Researcher: The target is a UPF0033 domain-containing protein from unclassified Desulfobacteraceae, possibly a single domain of it: MLQKNIHHLDIRGAIAPITFLQVNRAFREMKHGEILEIQGDDADTRQDIFQVMNMFHYQIVGIEDRKTFFRICLKKR

The starting nanobody, numbered sequentially along its chain, is: QVQLQESGGGLVQAGGSLRLSCAASGSVSSNAFVTWYRQAPGKQREWVATMLTEERLWYASSVEGRFTLSRDNAKNTVYLQMNSLKPEDTAVYYCNLNDGEDEYWGQGTQVTVSS

The predicted pose of the binder on its target:
């Protein structure tokens, strides 16, 4: 593979269900081996994201979790 | 493979009620979630409500307080109870089921609210 495809989704300031619907759509449309980087700002959103991700095969390749934001990198298997 | 069937639409006077059903058949993941959309003639499809779990439910502001989601797990059916209906609620209502890699749509059920 000559180039790694990294998709970026910034959902800071967004409100459920828009948050996890966008993650679901983005991840579903990705090809195997591609990476989705998600930036968000609260724990309920993060929890909803992982609830949705239970329906996919993925690998966590990075997590940064602070009081006021998170960044999650998921690889589609 | 999942098949969705919406039912419960019809003609009702303003202020009336209808209950829509979205029944799923086939193999459905226990983590699948359901969204209702509607589309009036000449307009773009509009998000109405989403059930991620029985405890994680969301409604469009135009229907909040009037529409209520529920489900019957034994029947693999999600319901949309629509109360205090307005002419502006007139649309074809679509059930969408998301099962990870797969997204399923029903054929739609017409709701018509007369003034």
């Amino acid at each position: 593979m000559l180039q790694k495809n990294i998709h970026h989704l910034d959902i800071r300031g967004a409100i459920a269900p828009i948050t996890f619907l966008q993650v679901n759509r983005a991840f579903r449309e990705m090809k195997h081996g591609e990476i989705l980087e998600i930036q968000g700002d609260d724990a309920d959103t993060r929890q909803d994201i992982f609830q949705v991700m239970n329906m996919f095969h993925y690998q966590i390749v990075g997590i940064e979790d602070r009081k006021t934001f998170f960044r999650i990198c998921l690889k589609k298997r | 493979q999942v098949q969705l069937q919406e039912s419960g639409g019809g003609l009702v006077q303003a202020g009336g009620s209808l209950r829509l059903s979205c029944a799923a058949s086939g193999s459905v993941s226990s983590n699948a979630f359901v969204t209702w959309y509607r589309q009036a003639p000449g307009k773009q499809r509009e998000w109405v409500a989403t059930m991620l779990t029985e405890e994680r439910l969301w409604y469009a502001s135009s229907v909040e307080g009037r529409f209520t989601l529920s489900r019957d797990n034994a029947k693999n059916t999600v319901y949309l109870q629509m109360n205090s209906l307005k002419p502006e609620d007139t649309a074809v209502y679509y059930c969408n089921l998301n099962d990870g890699e797969d997204e399923y749509w029903g054929q739609g059920t017409q709701v018509t609210v007369s003034s």

Modeller: Every structure and binding effect discussed here is computed rather than measured.

Researcher: The binder's Asn31 in CDR1 touches target Met55, and its Trp58 in CDR2 covers target Ala16, Pro17, Phe20 and Asp48. How would Asn31Glu+Trp58Asn fare against the starting design?

Modeller: Likely far worse, with no reliable binding pose. Losing a broad ring over mostly nonpolar residues could explain that, as could putting a charge beside Met55. This variant cannot separate the two.

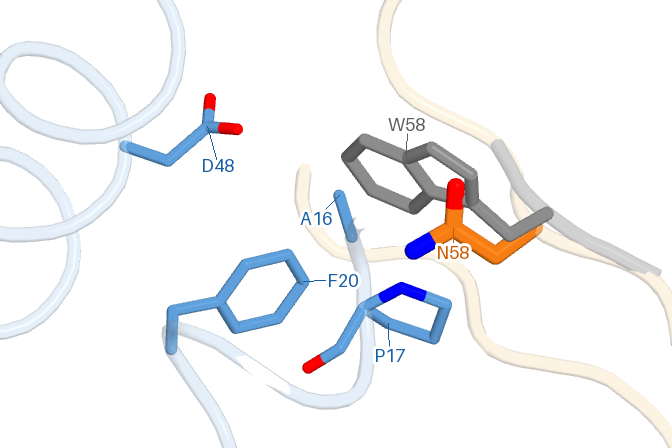
Trp58Asn overlaid on the earlier pose near target Ala16, Pro17, Phe20 and Asp48, with the old side chain gray, the new one orange and target residues blue. Each close-up shows one of several predicted models, with close polar atoms joined by dashes; only those that persist from model to model count as bonds in the text.

Researcher: Thr35 in the binder's CDR1 only grazes target Leu21. Could Thr35Gln boost binding?

Modeller: No, predicted binding stays about level. The longer glutamine rests against Leu21, but that contact apparently adds little. The starting design remains the current lead.

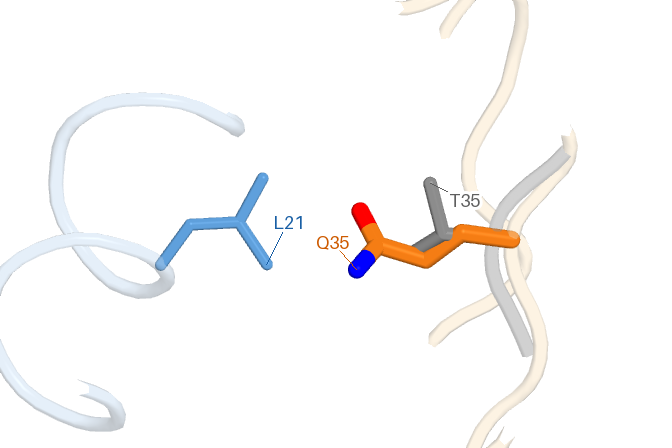
Thr35Gln beside target Leu21.

Researcher: The binder's Phe33 in CDR1 contacts target Leu21, Asn24 and Met55, while Asn98 in CDR3 hydrogen-bonds to Asn24. Does Phe33Ile+Asn98His do anything to binding?

Modeller: Yes, it is predicted to strengthen it, and this becomes the current lead. Ile33 gives up Leu21, keeps Asn24 and Met55, and reaches target Phe20 and Val52. His98 preserves the hydrogen bond and also lies against Asn24. Either edit could be responsible.

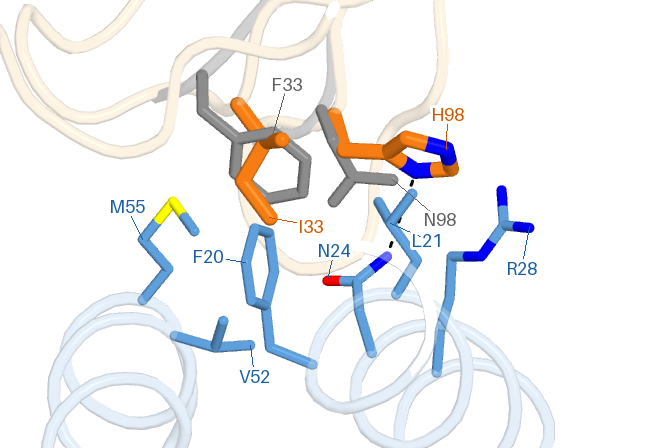
Phe33Ile+Asn98His among target Phe20, Leu21, Asn24, Val52 and Met55.

Researcher: Glu101 in the binder's CDR3 leans on target Phe56 and forms a salt bridge with target Lys76. Is binding worse or better with Glu101Asp?

Modeller: Much worse in the prediction, which finds no dependable pose. Aspartate keeps the charge and is only one carbon shorter, so the contacts don't readily explain a loss this large.

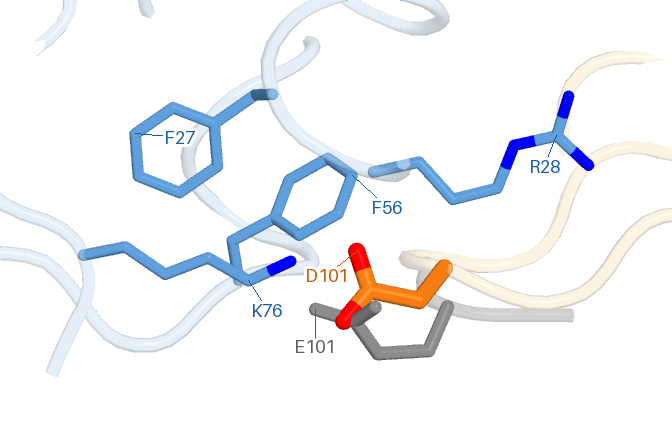
Glu101Asp overlaid on the earlier pose near target Phe56 and Lys76.

Researcher: In the current lead, Trp58 covers target Ala16, Pro17 and Phe20. Gain, loss or no change from Trp58Val?

Modeller: A large predicted loss, without a trustworthy pose. Valine is hydrophobic too, but probably too small to span that patch. Together with the asparagine variant, this suggests the position needs a broad ring.

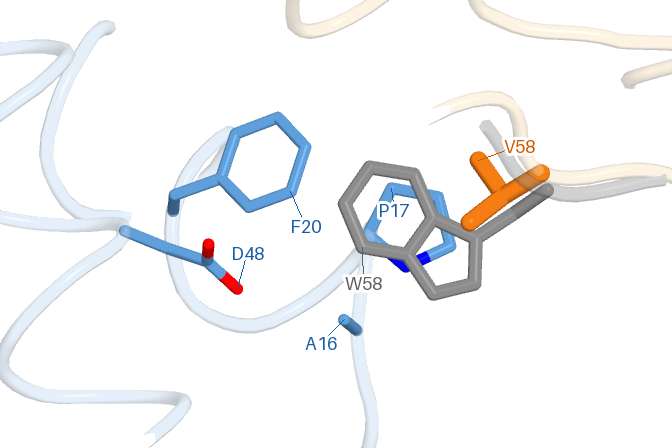
Trp58Val overlaid on the earlier pose near target Ala16, Pro17 and Phe20.

Researcher: In the binder's CDR2, Thr50 touches target Pro17 and Phe20, and Leu52 touches target Phe20, Asp48 and Gln51. Were it to carry Thr50Ile+Leu52Tyr, how would it compare with the current lead?

Modeller: Likely far worse, and no convincing pose emerges. Both edits add bulk around Phe20, so crowding is plausible, though neither can be singled out.

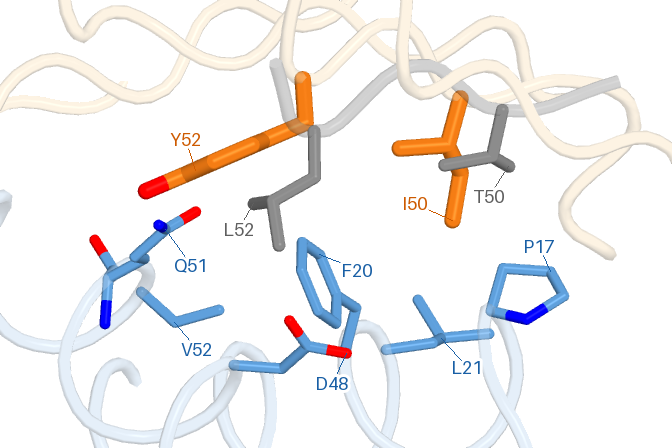
Thr50Ile+Leu52Tyr near target Pro17, Phe20, Asp48 and Gln51.

Researcher: Could Leu52Trp alone, at that same spot against target Phe20, Asp48 and Gln51, improve binding?

Modeller: No, it likely reduces binding sharply, leaving the pose uncertain. Leucine appears to fit a gap between helical target residues that cannot take a large, rigid ring, which would also account for the tyrosine variant.

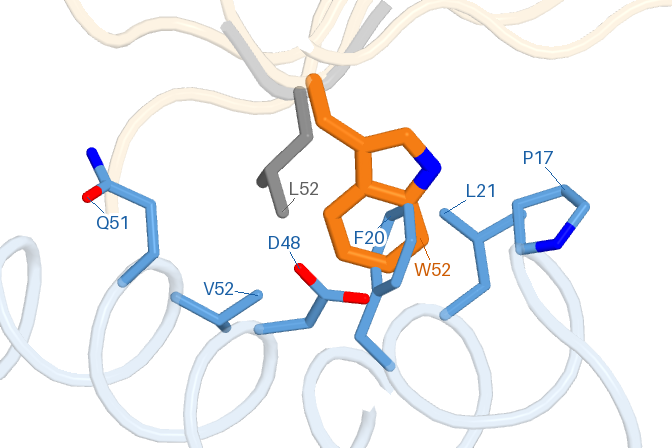
Leu52Trp overlaid on the earlier pose near target Phe20, Asp48 and Gln51.

Researcher: Back at the binder's Thr35, with its faint contact to target Leu21, does Thr35Val affect binding at all?

Modeller: Yes, it is predicted to weaken it greatly. The binder adopts a different pose, with Val35 against target Val61. Valine is nearly threonine's shape, while polar glutamine is tolerated in the starting design, so a polar group may matter here. The target contacts alone don't explain it.

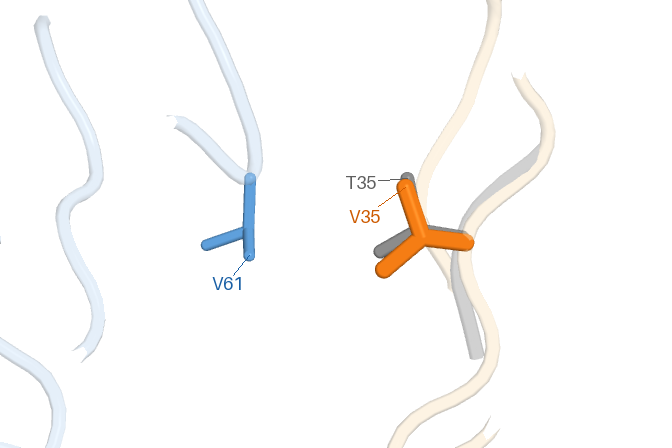
Thr35Val near target Val61, with the earlier binder overlaid on the variant's pose.

Researcher: Is binding worse or better with Glu101Tyr, replacing the binder's glutamate that meets target Phe56 and Lys76?

Modeller: Worse, as modelled. Tyr101 keeps the Phe56 contact and hydrogen-bonds to the backbone of target His57, but the Lys76 salt bridge goes. Elsewhere, the binder's Trp58 gains contact with target Asp48, and its Glu103 stops packing against target Arg28. The new contacts probably don't repay the lost charge pair.

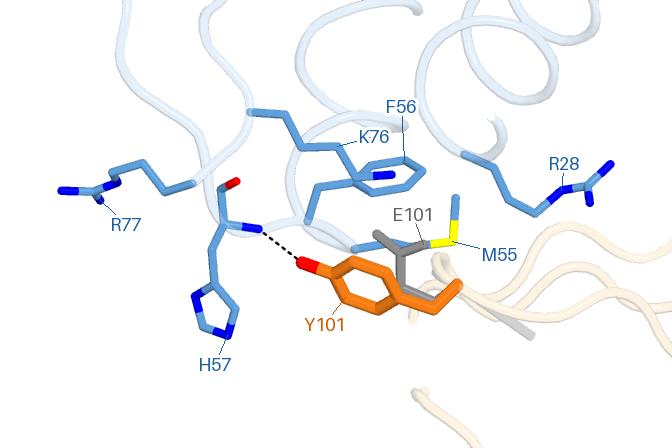
Glu101Tyr near target Phe56, His57 and Lys76.

Researcher: Gly100 in the binder's CDR3 brushes target Asn24, Arg28, Met55 and Phe56. Gain, loss or no change from Gly100Glu?

Modeller: A large expected loss, with no settled pose. There may be no room for a side chain, or the loop may need a backbone shape that glycine adopts most easily.

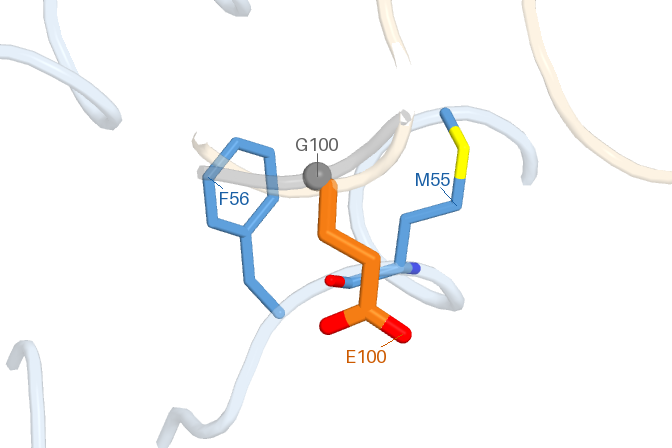
Gly100Glu overlaid on the earlier pose near target Met55 and Phe56.

Researcher: The binder's Ile33 contacts target Phe20, Asn24, Val52 and Met55. How would the reversion Ile33Phe fare against the current lead?

Modeller: Likely better, and it takes over as the current lead. Phe33 keeps those contacts and adds target Leu21, probably filling this largely hydrophobic site more fully. His98 no longer packs against Asn24 but retains its hydrogen bond. Asn98His is now the only difference from the start, so the advantage over that design belongs to histidine.

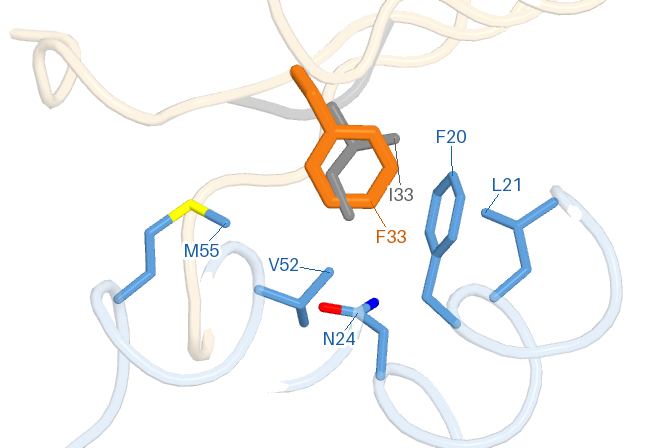
Ile33Phe among target Phe20, Leu21, Asn24, Val52 and Met55.

Researcher: Phe33 now spans that site, and Glu103 in the binder's CDR3 lies against target Arg28 in a salt bridge. Could Phe33Val+Glu103Trp boost binding?

Modeller: No, predicted binding falls steeply, and no pose is credible. The variant shrinks a central hydrophobic side chain and removes a charge pair, and either might be enough.

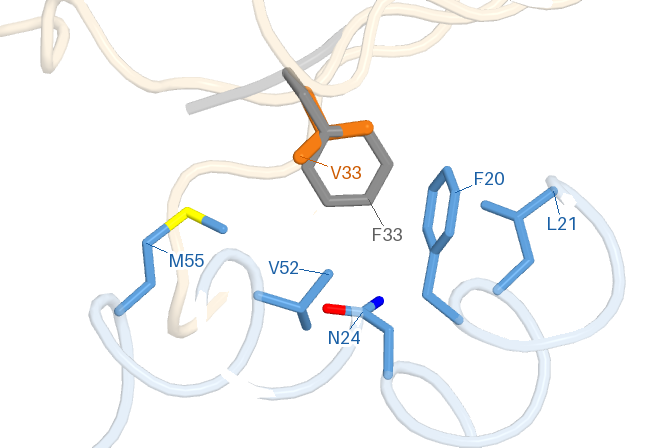
Phe33Val overlaid on the earlier pose near target Phe20, Leu21, Asn24, Val52 and Met55.

Researcher: Does Thr50Tyr, where the binder's threonine meets target Pro17 and Phe20, do anything to binding?

Modeller: Yes, it is expected to weaken it severely, with no clear pose. Tyrosine is probably too bulky for this space. Both variants that enlarge position 50 fare poorly, though only this one isolates it.

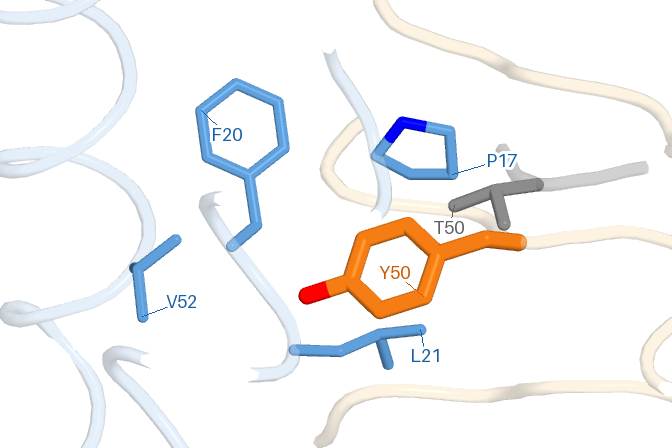
Thr50Tyr near target Pro17 and Phe20.

Researcher: The binder's Glu101 still meets target Phe56 and Lys76. With Phe33 restored, is binding worse or better with Glu101Asp?

Modeller: Neither; it is predicted to be about unchanged, so the current lead keeps glutamate. Asp101 maintains both the Phe56 contact and the Lys76 salt bridge, so the shorter acid can reach. Its large loss alongside Ile33 may reflect a less secure interface in that design.

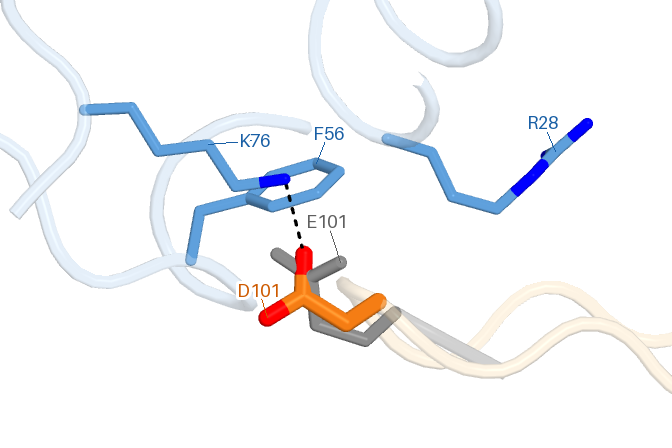
Glu101Asp near target Phe56 and Lys76.

Researcher: Leu57 in the binder's CDR2 has no lasting contact with the target. Gain, loss or no change from Leu57Lys?

Modeller: A predicted gain, making this the current lead. Lys57 makes no stable contact either, so contacts don't explain it. Lysine may suit an exposed position better, or indirectly help the neighbouring binder residues Arg56 and Trp58.

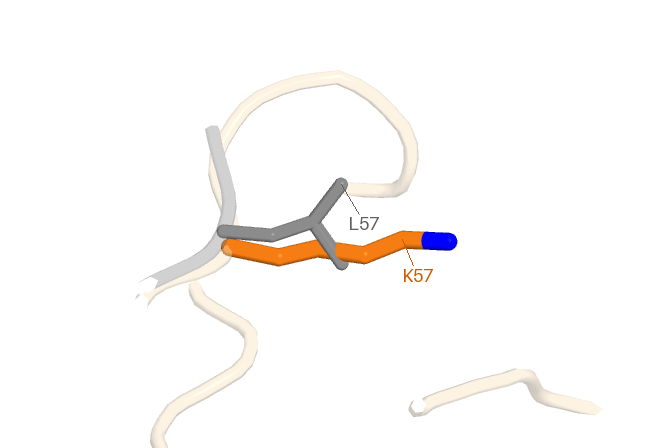
Leu57Lys, with no target residue close enough to be drawn.

Researcher: The binder's Phe33 still contacts target Phe20, Leu21, Asn24, Val52 and Met55. How would Phe33Val on its own compare with the current lead?

Modeller: Likely far worse. Val33 only skims those residues. In the binder, His98 regains its packing against target Asn24, but Asn31 loses target Met55 and Trp58 loses target Asp48. Phenylalanine outranks both isoleucine and valine, suggesting that this site rewards being filled. Valine could thus account for the earlier paired loss, leaving the effect of Glu103Trp unknown.

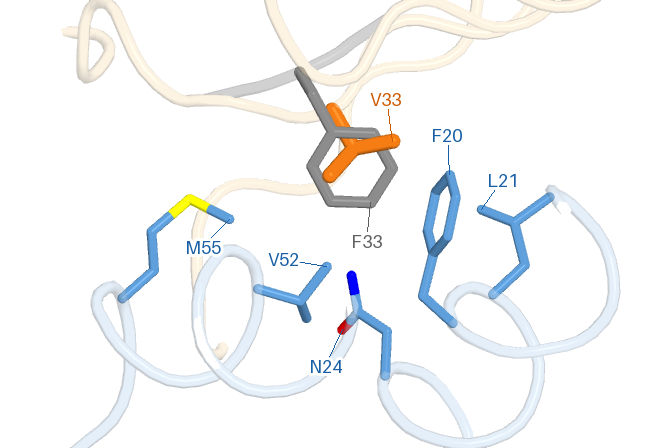
Phe33Val among target Phe20, Leu21, Asn24, Val52 and Met55.

Researcher: Which design comes out best overall?

Modeller: The one carrying Leu57Lys+Asn98His. It is predicted to bind far better than the start, with moderate confidence in its interface. Its sequence is: QVQLQESGGGLVQAGGSLRLSCAASGSVSSNAFVTWYRQAPGKQREWVATMLTEERKWYASSVEGRFTLSRDNAKNTVYLQMNSLKPEDTAVYYCNLHDGEDEYWGQGTQVTVSS

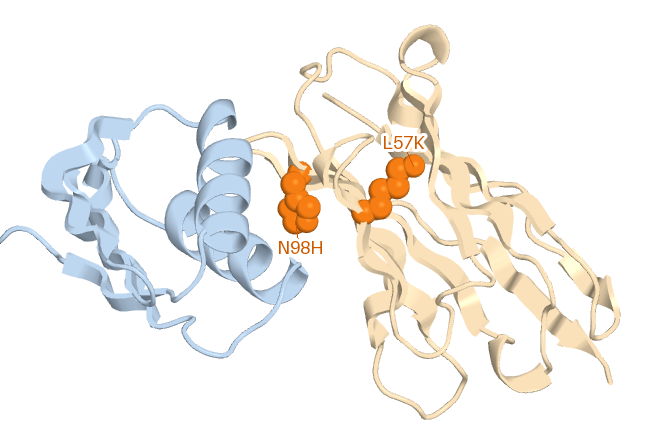
The final complex, with the target pale blue, the binder pale orange and the side chains that differ from the start as orange spheres.

Researcher: What does this target want from a binder?

Modeller: The predictions favor close coverage of its hydrophobic helical surface. That means phenylalanine at binder position 33, against target Phe20, Leu21, Val52 and Met55, and tryptophan at 58, over target Ala16, Pro17 and Phe20. Nearby, the binder's compact Thr50 and Leu52 fit around Phe20.

Among polar contacts, they favor histidine at 98 to hydrogen-bond with target Asn24, and an acid at 101 facing target Lys76, with glutamate the safer choice. Lysine at 57 is preferred despite making no steady contact. The model also pairs binder Arg56 with target Asp48 and binder Glu103 with target Arg28, and places binder Asn31, Trp47 and Thr53 against target Met55, Pro17 and Gln51 respectively, though no variant tests these individually.

The predictions argue against smaller side chains at binder positions 33 and 58, aromatic bulk at 50 and 52, valine at 35, glutamate in place of Gly100, and trading the charge at 101 for tyrosine.